How does a small helical protein grip a surface that mixes oily, flexible methionines and aromatic rings with charged and polar groups? That is the problem posed by this site on a DUF4440 domain-containing protein from Alphaproteobacteria. Every structure and outcome here is an in silico prediction, not a measurement.

Target: MTTKREILDLERKFWTTMAGGEHQQSAGLLTSKAAMTGPMGTHTFSPSEYIKMSEGSSFSIENWAMSEEDVFFPTPDSAVCIYRVKQSVKNGGKTEKMDTMDTSVWVRDGDGWKCALHTEMPNQTH

Starting minibinder: MHREKALEVARKYGLVAVFIILLTSATFGGKLTDEELDEYAEFYVENYRRMTPEEIFEEFERRIRR

Predicted starting complex, target first:
Amino acid sequence: MTTKREILDLERKFWTTMAGGEHQQSAGLLTSKAAMTGPMGTHTFSPSEYIKMSEGSSFSIENWAMSEEDVFFPTPDSAVCIYRVKQSVKNGGKTEKMDTMDTSVWVRDGDGWKCALHTEMPNQTH
Amino acid sequence: MHREKALEVARKYGLVAVFIILLTSATFGGKLTDEELDEYAEFYVENYRRMTPEEIFEEFERRIRR
Repeated sequence: MTTKREILDLERKFWTTMAGGEHQQSAGLLTSKAAMTGPMGTHTFSPSEYIKMSEGSSFSIENWAMSEEDVFFPTPDSAVCIYRVKQSVKNGGKTEKMDTMDTSVWVRDGDGWKCALHTEMPNQTH
Repeated sequence: MHREKALEVARKYGLVAVFIILLTSATFGGKLTDEELDEYAEFYVENYRRMTPEEIFEEFERRIRR
């Protein structure tokens, strides 16, 4: 039986491995066809495409913090994870901060769960 | 993509925007230098509302790389 905590732990694992540069581990959490969506559109990709893109990236996440988390299960085999995330990325001694509302969709895959979709929306609550 | 450009895009459009730009360059063409990726990122943010990712890459390639 899968709980909210288990889905949140998977979401945090993705953030931890992404921020730590462990891109093989992050990709291992993805469905074979995954999607990401942001203000500039949506794009699908495979785990291998994720690794290639991540290895080409030159910025690093210094820290991140989730809040306002919730998880619900529309079906026994799907989970929707929603949260606010604040992150700091570092570039040459300068820190840039971001504050977004994020959603992930996780689907059951054998004995585990894989992330099929991640969306990011700039936080517009004033 | 140079780190400065990536952070500029991330600050303005979010981290996912940087990933989408990198993914589209890799999916459709795959061999841009960091300087070319900076230029592609600028072209992408100017055109994403009017063009699909594939159209953006193909038009960028046509204009810049000949």

Replacements always refer to the binder, whose starting sequence has no reliably modelled position on the target.

Problem: What do A6L and L7R, both in helix 1, do to the starting design?

Solution: Predicted binding is stronger, and this becomes the current lead. The binder now docks, with L6 against target F59 and R7 along target N91, K94 and E96, forming a salt bridge to E96. Leucine suits an aromatic ring and arginine an acid, so either replacement could be responsible.

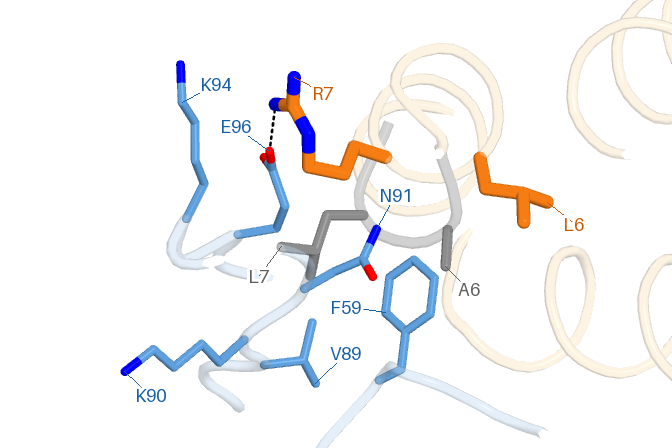
L7R and A6L near target F59, N91, K94 and E96, with old side chains gray, new ones orange and target residues blue. Throughout, dashed lines are the polar contacts of just the one model drawn; the text goes by what most predictions agree on, which may be fewer bonds.

Problem: How does the current lead respond to V16Q in helix 2 and Y48Q in a loop?

Solution: Predicted binding is much weaker, and no dependable pose remains. In the lead, V16 touches target M36, T37 and E120, with a backbone hydrogen bond to E120, while Y48 rests on target M40. Glutamine may be too polar for one or both sites.

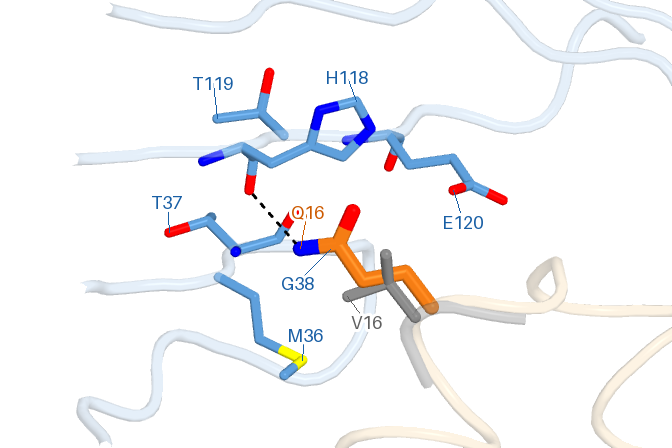
V16Q beside target M36, T37 and E120.

Problem: What about Y44W in helix 3, together with Y48S?

Solution: The pair is predicted to be strongly deleterious, and docking becomes uncertain. Both tyrosines lie against target M40 in the lead. Aromatic rings pair well with methionine, so losing one ring or enlarging the other may spoil the fit.

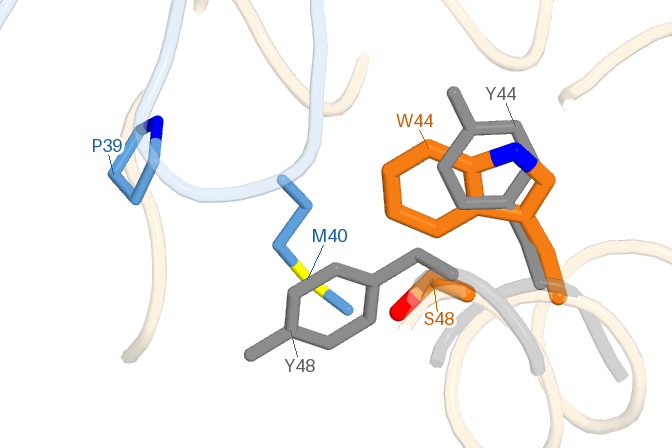
Y48S and Y44W near target P39 and M40.

Problem: This round combines K12E in helix 1 with A26L in helix 2. What follows?

Solution: The variant is a better predicted binder and takes the lead. Position 12 only grazes the target either way. A26 just brushes target K52, whereas L26 nestles against K52 and M53, making added nonpolar contact the likelier explanation. Binder R7 also trades its salt bridge for contact with target F59 and a hydrogen bond to target N91.

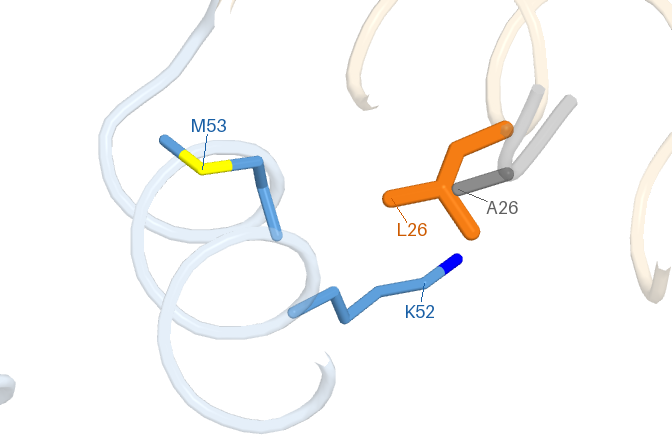
A26L beside target K52 and M53.

Problem: What comes of F19Q in helix 2 and R65G near the C-terminus?

Solution: The combination is computed to be favorable, and both are kept. Q19 lies against target M36 and M53 just as F19 does, and position 65 has no lasting target contact. Binder R7 loses its hydrogen bond to target N91, and binder T27 lets go of target H43. The contacts do not explain the gain.

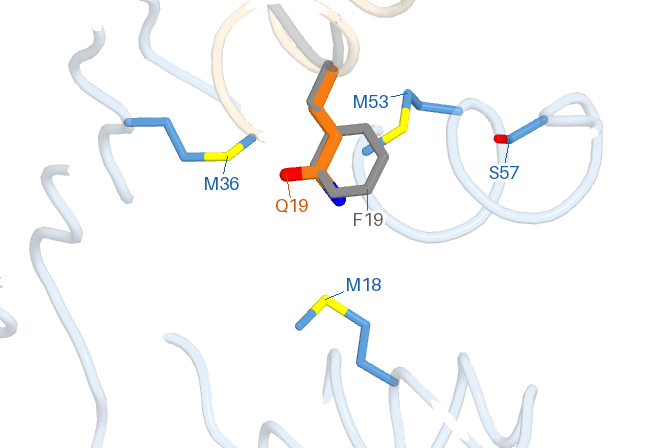
F19Q among target M18, M36, M53 and S57.

Problem: What does R3Q, in the N-terminal loop, do alone?

Solution: It yields a far poorer predicted binder. R3 hydrogen-bonds to the backbone of target G56, while Q3 finds no steady partner, and binder L22 slips off target S57. Arginine's reach or charge may help secure this edge of the interface.

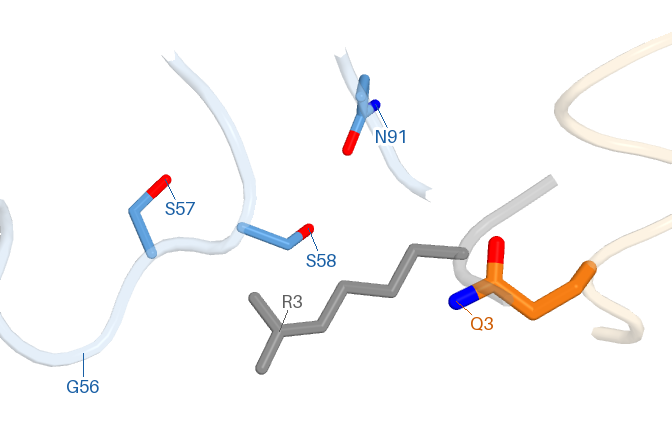
R3Q near target G56, S57, S58 and N91.

Problem: What is the effect of Y40F in helix 3?

Solution: Predicted binding is much weaker, with no reliable docking. Binder Y40 has no persistent target contact, so the interface offers no explanation. Its hydroxyl, the only group removed, may support the binder's own fold.

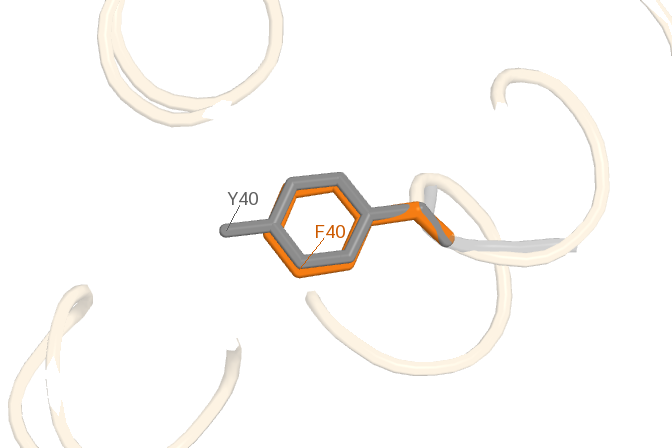
Y40F laid onto the earlier design's pose, with no target residue near enough to draw.

Problem: How does R3Q fare alongside T27L in helix 2?

Solution: The variant is expected to be a much weaker binder. Q3 hydrogen-bonds to target S58 in place of G56, and L27 reaches target E49, where T27 has no steady contact. Binder A10 gains target F59, but binder I20 and L22 lose target T37 and M53 respectively. R3Q is already costly alone, so leucine's share is unclear.

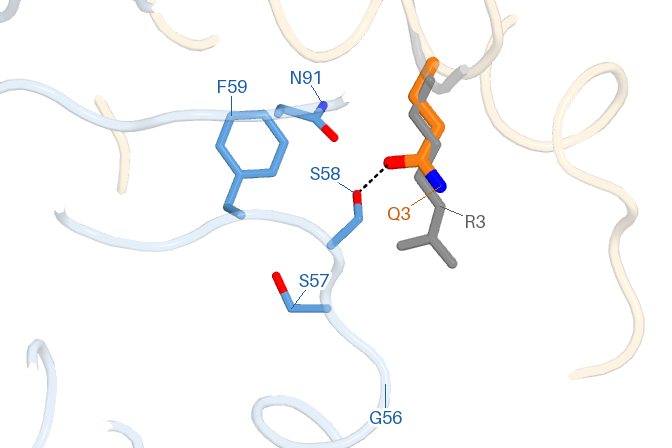
R3Q near target G56, S58, F59 and N91.

Problem: What happens with S25A in helix 2?

Solution: It is predicted to be beneficial and joins the current lead. Neither side chain keeps contact with the target, yet binder L26 now reaches target E49, and binder T27 again touches and hydrogen-bonds to target H43. Alanine favors helices more than serine does and may steady the turn carrying these neighbors.

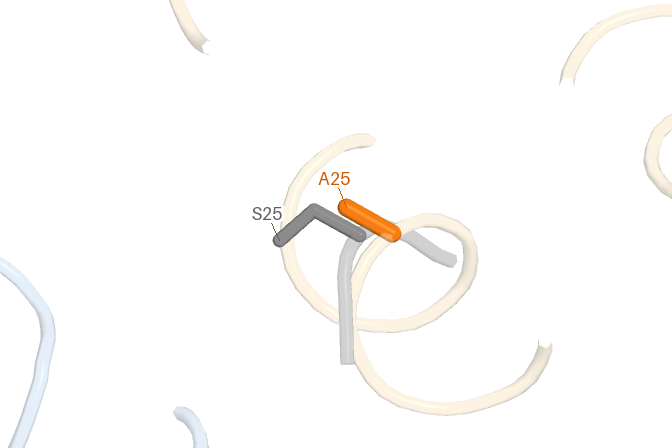
S25A, with no target residue close enough to show.

Problem: What does R3Q do in this updated lead?

Solution: Predicted binding is weaker. Here R3 leans on target S58 and hydrogen-bonds to it, while Q3 bonds to target N91 instead. Binder L26 loses target E49, and binder F28 loses target H43. A substitute hydrogen bond apparently cannot do arginine's job.

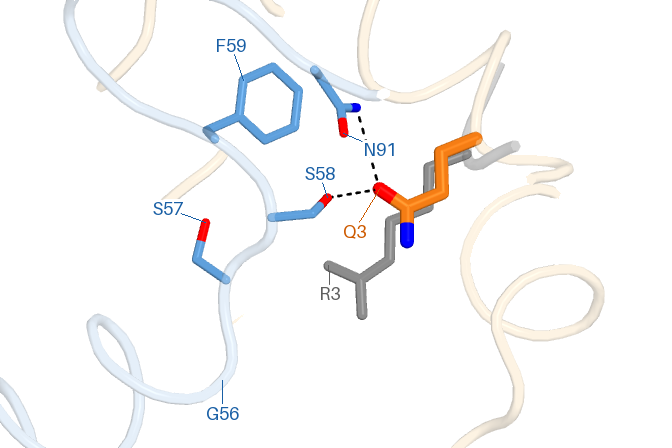
R3Q beside target S58 and N91.

Problem: And R3Q combined with V45A in helix 3?

Solution: This is computed to be highly unfavorable. Position 3 gives up target S58, and the smaller A45 no longer reaches target M40. Binder L22 also leaves target S57, and binder T24 and F28 leave target H43. The drop exceeds that of R3Q alone, suggesting that valine's bulk matters.

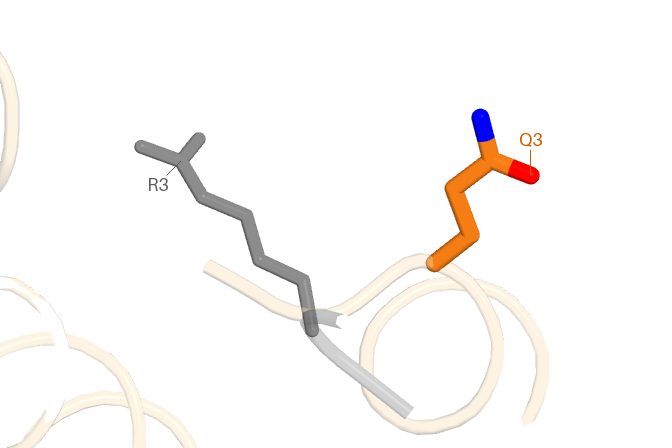
R3Q with the old binder laid onto the new pose and no target residue within drawing range.

Problem: What results from T27L with I64R in helix 4?

Solution: The variant is a poorer predicted binder. L27 exchanges threonine's contact and hydrogen bond with target H43 for contact with target E49, an acid that leucine cannot hydrogen-bond to. Position 64 stays off the target. Other contacts reshuffle: binder R7 regains its bond to target N91, for instance, while binder L15 loses target M98.

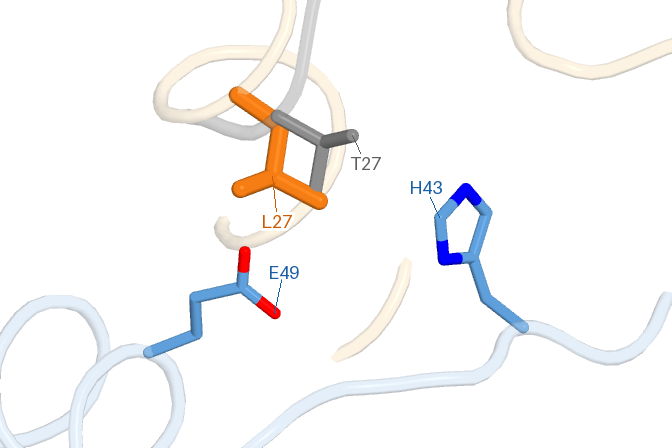
T27L near target H43 and E49.

Problem: What if T27L is paired with V45A?

Solution: Predicted binding is far weaker, and the model settles on no clear pose. The replacements remove the hydroxyl that bonds to target H43 and trim a side chain touching target M40, plausibly loosening two holds at once.

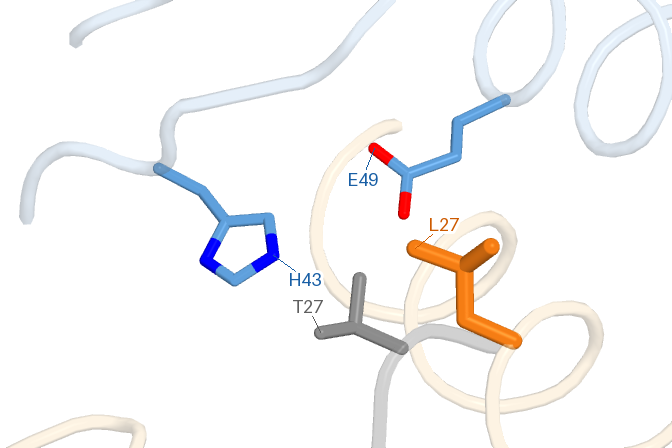
T27L laid onto the earlier design's pose, near target H43 and E49.

Problem: How does T27L behave with F60W in helix 4?

Solution: Together they are predicted to be strongly deleterious. L27 again swaps target H43 for E49. Binder P53 picks up target H43, but binder F28 loses it, and binder L26 loses target E49. Position 60 makes no steady target contact, so any cost of tryptophan is probably indirect.

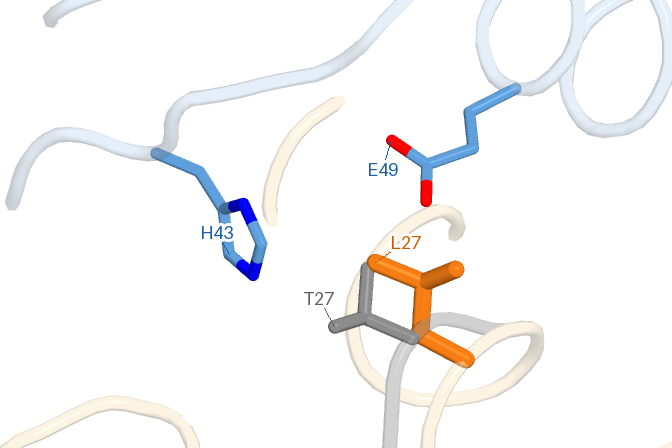
T27L with target H43 and E49.

Problem: What about T27L with I56A, also in helix 4?

Solution: The design is expected to be a much weaker binder. L27 moves to target E49, displacing binder L26, and binder T24 and F28 come off target H43. Binder V16, A17 and I20 gain contacts with target T37, M40 and T42 respectively, without compensating. Position 56 is off the interface, where alanine may leave a gap in the fold.

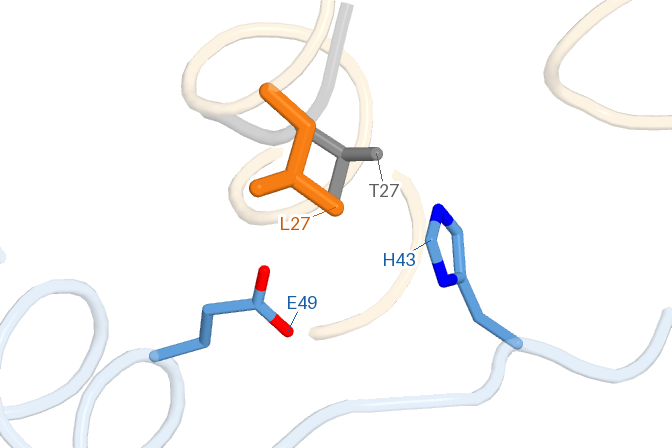
T27L alongside target H43 and E49.

Problem: What do R7E in helix 1 and L22V in helix 2 bring?

Solution: They are computed to be highly unfavorable, leaving no trustworthy pose. R7 lies along target F59, N91, K94 and E96, and L22 covers target M53 and S57. Glutamate may be repelled by E96, while valine is shorter than leucine and less suited to a helix. Their effects cannot be separated.

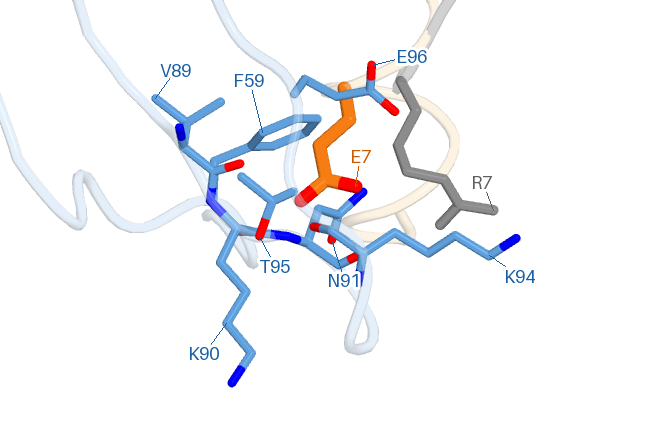
R7E laid onto the earlier design's pose, near target F59, N91, K94 and E96.

The best design carries A6L, L7R, K12E, F19Q, S25A, A26L and R65G. It docks with confidence, and its predicted binding is far stronger than at the start.

Final sequence: MHREKLREVAREYGLVAVQIILLTALTFGGKLTDEELDEYAEFYVENYRRMTPEEIFEEFERRIGR

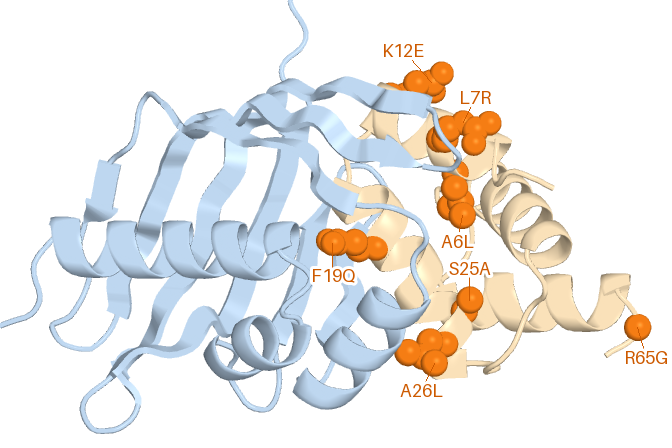
The whole final complex, with the target pale blue, the binder pale orange and side chains that differ from the start as orange spheres.

What does this target want from a binder? The predictions favor nonpolar cover for its methionines and F59. Binder L6, A10, L15 and V18 surround target F59, V16 and I20 meet target M36, and L22, L23 and L26 cover target M53. Binder Y13, I21, V45 and Y48 gather around target M40. Glutamine is accommodated at binder position 19, beside target M36 and M53.

They also favor well-placed polar partners: binder R3 at target S58, R7 and R11 near target E96 (R11 making the salt bridge), T27 at target H43, and the backbone of L15 and V16 at target E120. Away from the interface, they prefer alanine at binder position 25 and tyrosine at 40.

The clearest replacements to avoid are R3Q and Y40F, each deleterious alone in the predictions. T27L, R7E, V16Q and smaller side chains at binder positions 22, 45 and 48 also appear only in poorer predicted binders, though always alongside another replacement.